# Substitutions in a minibinder against a MarR family regulator

The target was a MarR family EPS-associated transcriptional regulator from Pseudomonadota.

Target sequence: MTPAEQVHLRILRIVEEEPQINQRQLAERLGASLGKTNYLLKALLNKGYIKAGSFLRAEDKLKYAYLLTPEGLGAKLRLTRNYLARKEEEYVAMKVEIERMRAELAAQDDQGKETKH

Starting binder sequence: MLLERFEEALEQFREDNGFTSDDDAFDDDSDRQLQELNRNFMDEFLAQGGDISGYSEEELNLKFLYYAFYLDLQ

The predicted pose of the binder on its target:
Amino acid sequence: MTPAEQVHLRILRIVEEEPQINQRQLAERLGASLGKTNYLLKALLNKGYIKAGSFLRAEDKLKYAYLLTPEGLGAKLRLTRNYLARKEEEYVAMKVEIERMRAELAAQDDQGKETKH
Amino acid sequence: MLLERFEEALEQFREDNGFTSDDDAFDDDSDRQLQELNRNFMDEFLAQGGDISGYSEEELNLKFLYYAFYLDLQ
Repeated sequence: MTPAEQVHLRILRIVEEEPQINQRQLAERLGASLGKTNYLLKALLNKGYIKAGSFLRAEDKLKYAYLLTPEGLGAKLRLTRNYLARKEEEYVAMKVEIERMRAELAAQDDQGKETKH
Repeated sequence: MLLERFEEALEQFREDNGFTSDDDAFDDDSDRQLQELNRNFMDEFLAQGGDISGYSEEELNLKFLYYAFYLDLQ
């Protein structure tokens, strides 16, 4: 799972939860610049994963919302499955490392007690 | 027409900065250039009256994406 796919998944999740999020707020959630956020949204639109919905309000001001397409929902589910698999692997590796470090410290404590004499 | 000129400018921006995919690096200078391109497009669109009657649904999706960006620049 590439870094780009990870950020795509984050955008698809955020947009699904908050369809009317503005790009400045999305940029803050992503930790990215406003320009990069717009560029990423264009990439998702070009892939067919999202589309911008619109409606007019009084005074002719446009409002918008982001909508996941069927292709976008499919991509979100695929990327979620891949992300979960990667996170489970990371969890197992981290658990093993922590247990190894605990064993090292326990061994040092035992050696320290023996050498105090 | 206007949208076509803007999309051509975006393609030139990508070529000028060496971007080939959506995972390309994005520095502060490139971010500023993209913001300026979007601002110029939206300023011209609004100066022409902001008429959407001549755009397809696909063109409107792009327009709303850039319009939302423009609003956040203000």

Nothing here was measured: the structures were computed, and every effect on binding was judged from how a structure prediction rated the interface.

## 1. F64E

With F64E, in its third helix, the binder was predicted to bind more weakly than the starting design. The substitution exchanged an aromatic ring for a carboxylate, but neither version could be placed reliably on the target, so no contacts could explain the result.

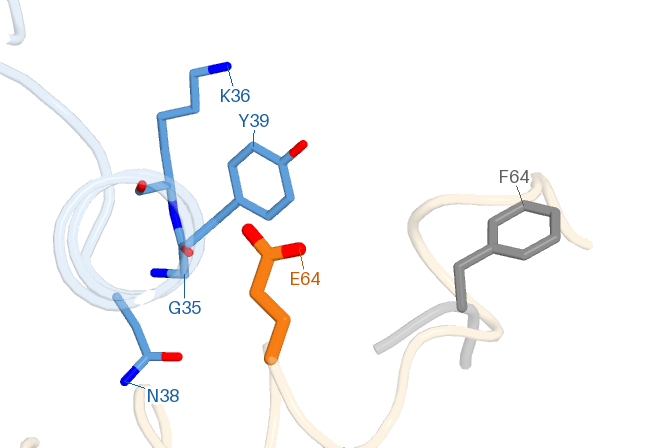
F64E near target Gly35, Lys36, Asn38 and Tyr39, with the old binder overlaid on the new pose, the old side chain gray, the new one orange and target residues blue. Dashes in these pictures mark polar contacts in a single prediction; the text goes by what most predictions agree on, which may be fewer bonds.

## 2. N61Q

N61Q, also in helix 3, was predicted to bind more tightly than the starting design. The binder now took a defined position, with Gln61 resting against target Leu45 and Ala52 and hydrogen bonding to the Ala52 backbone. The extra methylene may have let the amide reach that strand. This mutant became the best design so far.

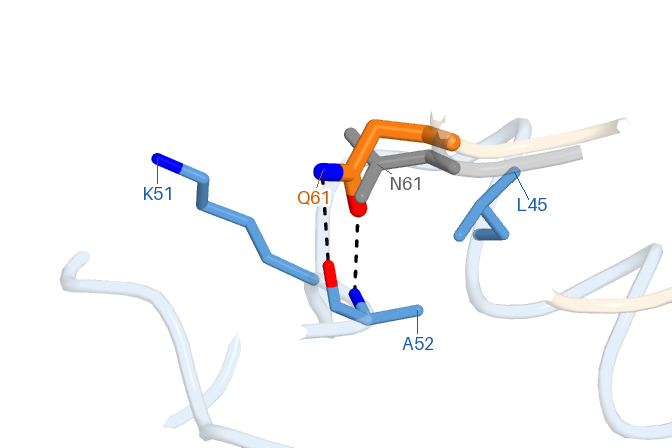
N61Q beside target Leu45, Lys51 and Ala52.

## 3. F26D

Predicted binding became far weaker when the loop substitution F26D was added to the N61Q design. Binder Phe26 had lain against target Gly35 and Lys36, whereas the Asp26 mutant had no dependable placement. A glycine leaves a flat patch on a helix, which a ring probably covered much better than a small charged group could.

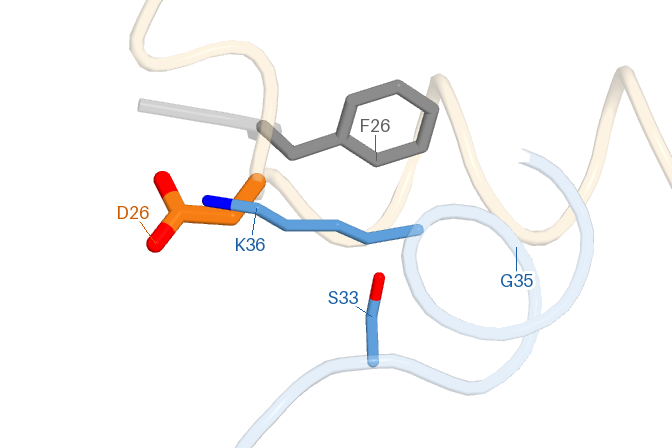
F26D overlaid on the earlier pose, with target Ser33, Gly35 and Lys36.

## 4. L62K

The helix 3 mutant L62K was predicted to bind much more weakly than the best design so far. Binder Leu62 had nestled against target Lys42 and Leu45, and with lysine the docking became uncertain. The likely costs were poorer hydrophobic contact and a positive charge next to Lys42.

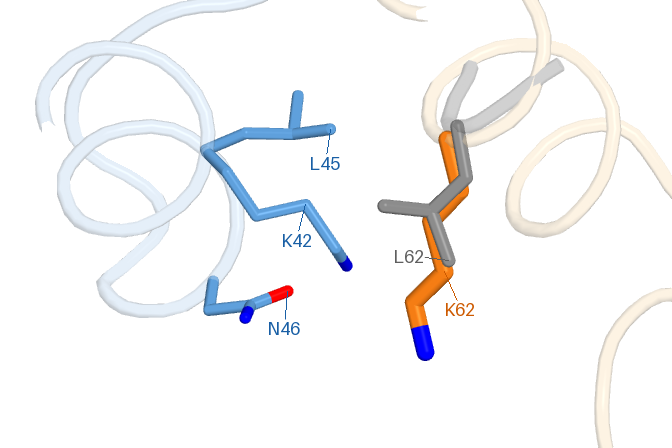
L62K with target Lys42, Leu45 and Asn46.

## 5. F69Q

F69Q, further along helix 3, sharply weakened predicted binding. The binder's Phe69 ring had spanned target Gln23, Leu34, Gly35 and Asn38, and the mutant could not be positioned with confidence. A flexible, polar glutamine presumably could not replace that broad nonpolar face.

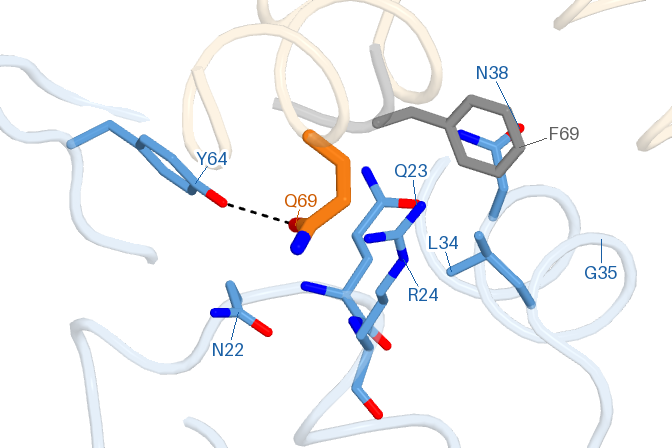
F69Q among target Gln23, Leu34, Gly35 and Asn38.

## 6. F64E

Made this time on the N61Q background, F64E was predicted to bind far more tightly. Binder Phe64 had touched target Ser54 and Tyr64; Glu64 lay against target Ala52 and Tyr64 and added a hydrogen bond to that tyrosine. Elsewhere, binder Arg14 lost contact with target Tyr39.

The same substitution had been unfavorable in the starting design, which suggested that glutamate helped only once Gln61 had seated this end of the helix. N61Q/F64E was carried forward.

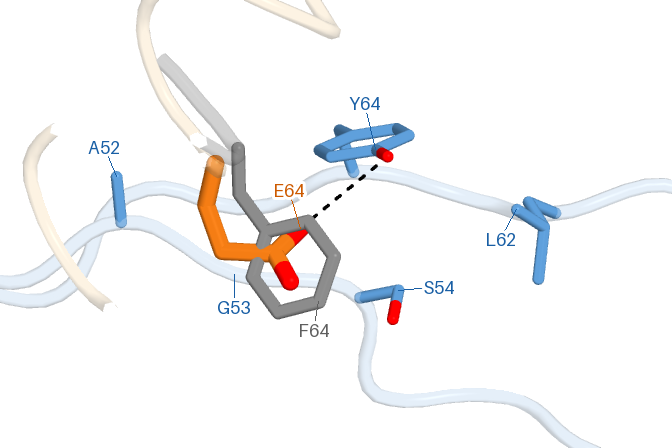
F64E with target Ala52, Gly53, Ser54 and Tyr64.

## 7. D22N

The loop mutant D22N was predicted to bind far more weakly than N61Q/F64E. Binder Asp22 had hydrogen bonded to target His8, touched Leu40 and bonded through its own backbone to Lys36. With asparagine, no reliable complex emerged. Since the two side chains are nearly the same size, the loss probably came from removing the charge or replacing an acceptor oxygen with a donor.

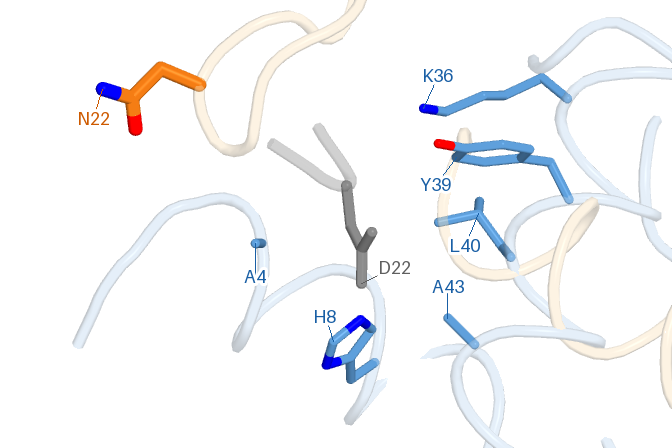
D22N overlaid on the earlier pose, near target His8, Lys36 and Leu40.

## 8. Y66R

A large drop in predicted binding followed Y66R in helix 3. Binder Tyr66 had both leaned on target Lys42 and hydrogen bonded to it, while the arginine mutant's position was unresolved. As with L62K, a positive charge beside this lysine was a plausible cause, along with the loss of the ring.

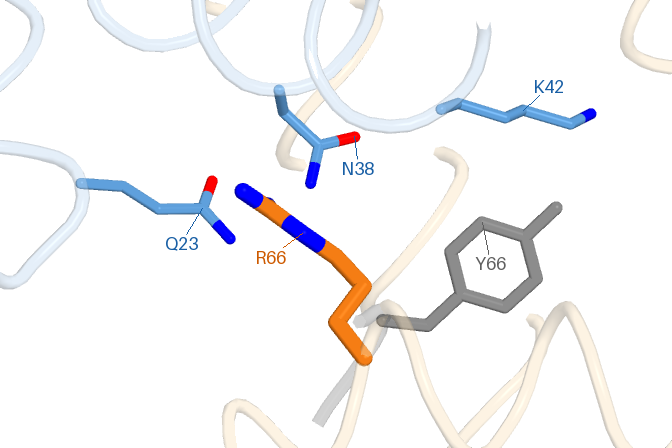
Y66R overlaid on the earlier pose, with target Gln23, Asn38 and Lys42.

## 9. E64Y

E64Y put a ring back at binder position 64 and was predicted to bind much more weakly. The new tyrosine touched target Gly53 and Tyr64 but lacked glutamate's hydrogen bond, and binder Tyr66 lost its bond to target Lys42. Binder Leu10 and Phe19 gained contacts with target Lys42 and Tyr39, respectively, but these apparently did not make up for the polar interactions.

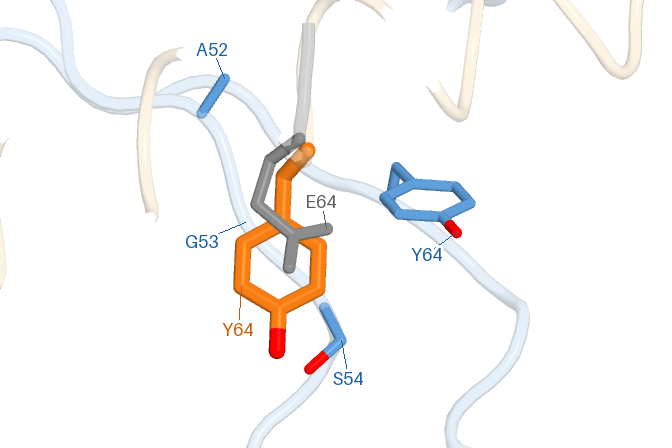
E64Y beside target Ala52, Gly53, Ser54 and Tyr64.

## 10. E7D

Shortening an acidic side chain in helix 1 with E7D made predicted binding far weaker. Binder Glu7 had formed a salt bridge with target Lys42, which Asp7 only grazed. Binder Leu10 gained contact with that lysine, but Glu64 lost its hydrogen bond to target Tyr64, and Asp72 its contact with target Asn22. With the charge unchanged, reach seemed to be what mattered.

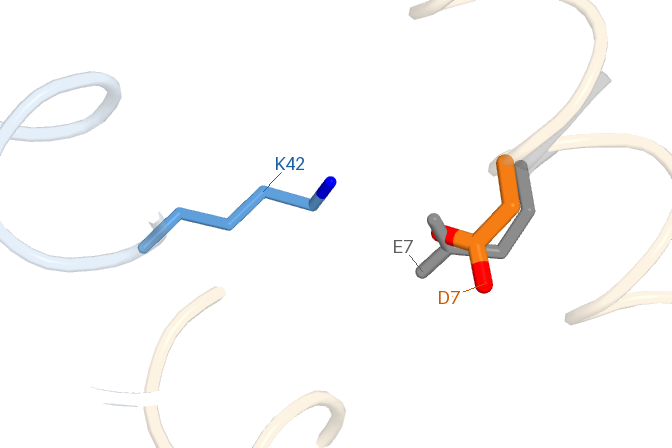
E7D and target Lys42.

## 11. D72Y

D72Y, near the end of helix 3, was predicted to bind far more weakly. Binder Asp72 had sat against target Asn22 and Arg24 and hydrogen bonded to the backbone of Gln23 and Arg24; the mutant had no trustworthy placement. A small carboxylate suits the exposed backbone amides at the start of a helix, an arrangement that tyrosine was unlikely to reproduce.

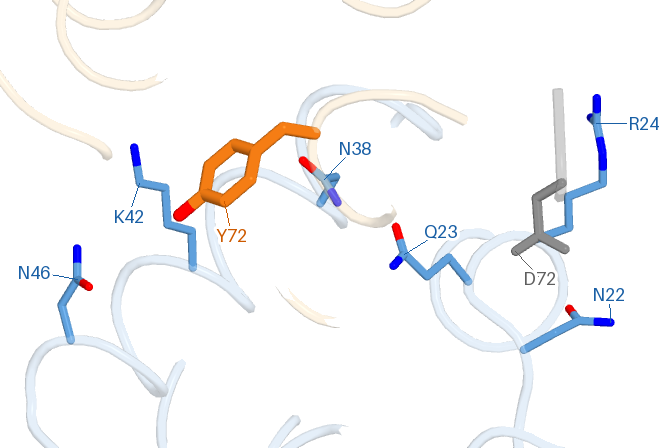
D72Y overlaid on the earlier pose, near target Asn22, Gln23 and Arg24.

## 12. K63L

The helix 3 mutant K63L was predicted to bind more tightly than N61Q/F64E. Binder Lys63 had made no consistent target contact, and Leu63 only brushed target Leu56, so the benefit was probably indirect.

Binder Phe45 now met target Leu56, Ile52 met target Arg57, and Glu57 formed a salt bridge with that arginine. Binder Glu64 and Ala68 parted from target Tyr64, with Glu64 instead engaging the target loop from Ser54 to Arg57. Replacing a positive charge with a nonpolar group may have let this loop settle against the binder. N61Q/K63L/F64E became the best design so far.

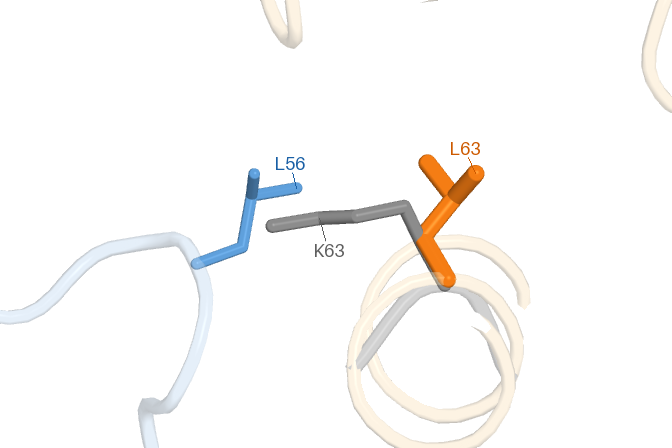
K63L next to target Leu56.

## 13. D31W

Adding D31W, in helix 2, weakened predicted binding. Binder Asp31 had hydrogen bonded to target Ser33 and to the backbone of Gly35 and Lys36, at the start of another helix. Trp31 merely rested on Gly35, which pointed to the missing bonds as the cause. The binder's loop also loosened: Asp22 lost its backbone bond to target Lys36 and its contact with Leu40, and Asp23 left target Pro3.

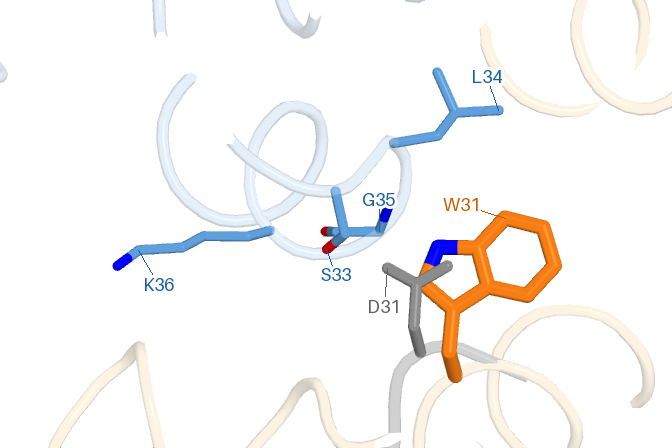
D31W with target Ser33, Leu34, Gly35 and Lys36.

## 14. D31E

D31E left predicted binding about the same. Binder Glu31 kept the hydrogen bonds to target Ser33 and the Gly35 and Lys36 backbone. Unlike position 7, this site appeared to accept a carboxylate at either length. With no clear gain, Asp31 was retained.

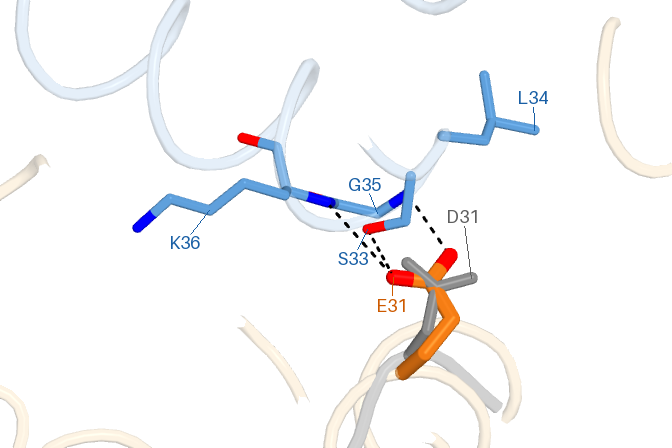
D31E beside target Ser33, Leu34, Gly35 and Lys36.

## 15. D23Y

The loop mutant D23Y was predicted to bind about as tightly as the best design so far. Tyrosine touched target Pro3 and Ala4 just as aspartate had, although binder Asp22 lost contact with target Leu40. Position 23 seemed to supply simple surface contact that needed no charge. The substitution was not kept.

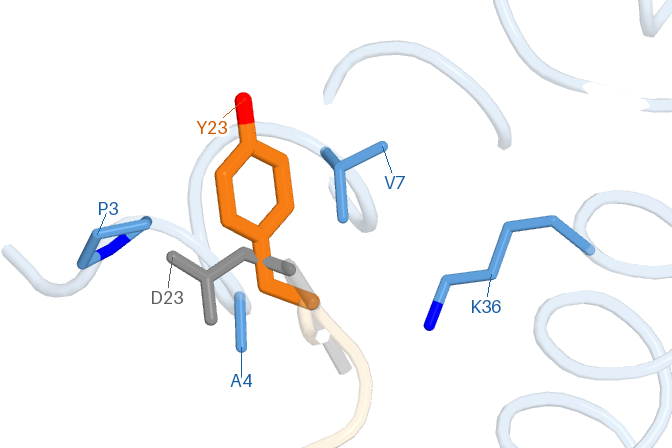
D23Y near target Pro3, Ala4, Val7 and Lys36.

## 16. L71F

With L71F in helix 3, the binder was predicted to bind more weakly. Leu71 had made only glancing contact with target Phe55, and Phe71 made no lasting contact at all. So small a difference did not explain the outcome.

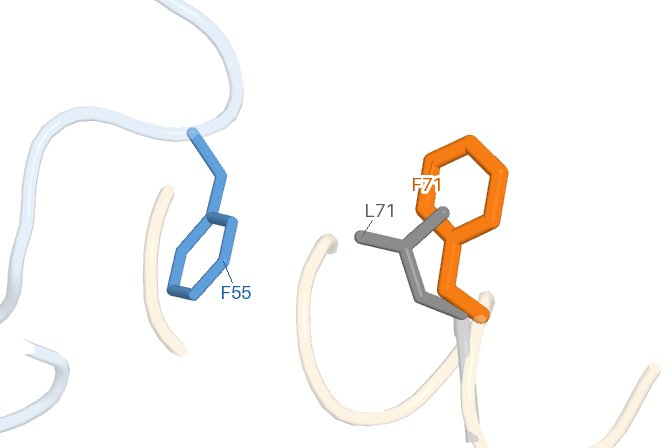
L71F and target Phe55.

## 17. D31H

Predicted binding fell steeply with D31H. Binder His31 still touched target Ser33 but made none of aspartate's hydrogen bonds, and binder Asp22 lost contact with target Leu40. Together with D31W and D31E, this suggested that the site needed a carboxylate. The contacts did not show why histidine cost more than tryptophan.

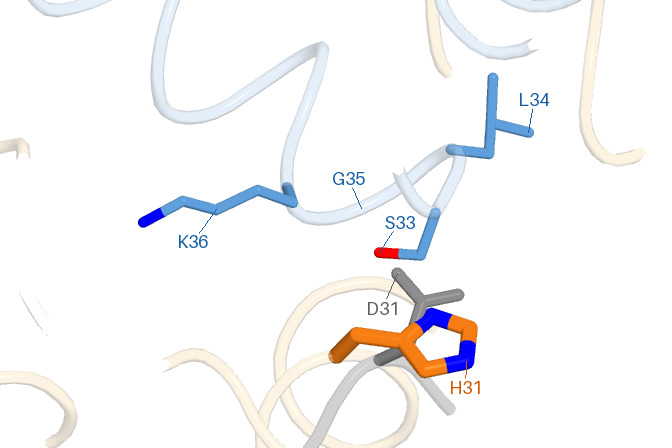
D31H with target Ser33, Leu34, Gly35 and Lys36.

## 18. E64H

E64H was predicted to bind far more weakly than the best design so far. Binder Glu64 had hydrogen bonded to the backbone of target Phe55, Leu56 and Arg57 and formed a salt bridge with Arg57. His64 lay against target Ala52, Gly53 and Tyr64 instead, without those bonds.

Binder Phe45, Ile52 and Glu57 also lost their hold on target Leu56 and Arg57, while binder Tyr67 and Ala68 picked up target Leu62 and Tyr64, respectively. The carboxylate had probably held the target loop where the other residues could reach it.

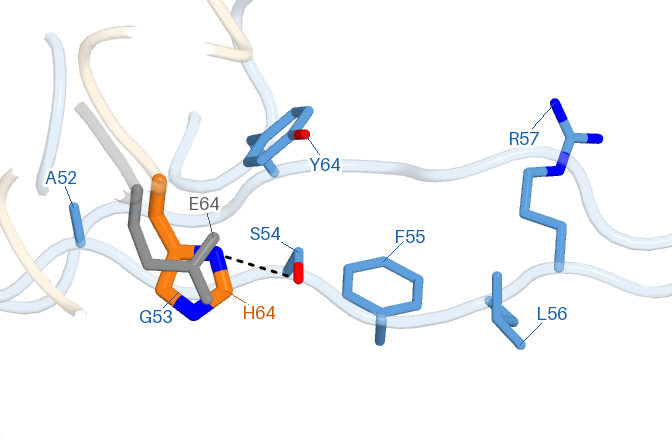
E64H with the target stretch from Ala52 to Arg57 and target Tyr64.

## The best design and what the predictions favored

The best design overall was N61Q/K63L/F64E, from mutant 12. It had a confidently modelled interface and was predicted to bind far more tightly than the starting design.

Final binder sequence: MLLERFEEALEQFREDNGFTSDDDAFDDDSDRQLQELNRNFMDEFLAQGGDISGYSEEELQLLELYYAFYLDLQ

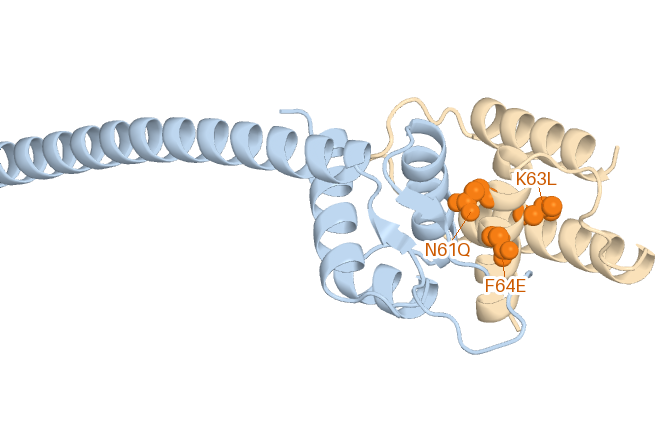
The whole final complex, with the target pale blue, the binder pale orange and the side chains that differ from the start as orange spheres.

The predictions favored carboxylates facing the target's backbone: Asp or Glu at binder position 31 and Asp at 72, each at the start of a target helix, and Glu at 64 against the loop carrying Arg57. Glu64 helped only with Gln61 present to reach the target's Ala52 strand, and it engaged Arg57 once position 63 was leucine. Binder Asp22, beside target His8, was also preferred over its neutral amide.

Around target Lys42, the favored binder residues were a full-length Glu7 for the salt bridge, a nonpolar Leu62 and a hydrogen-bonding Tyr66. The surface around target Gly35 was best covered by the rings of Phe26 and Phe69. Position 23 accepted either aspartate or tyrosine.

The predictions argued against positive charges at binder positions 62 and 66, polar replacements for the rings at 26 and 69, a shorter acid at 7, phenylalanine at 71, and aromatic side chains in place of the carboxylates at 31, 64 and 72.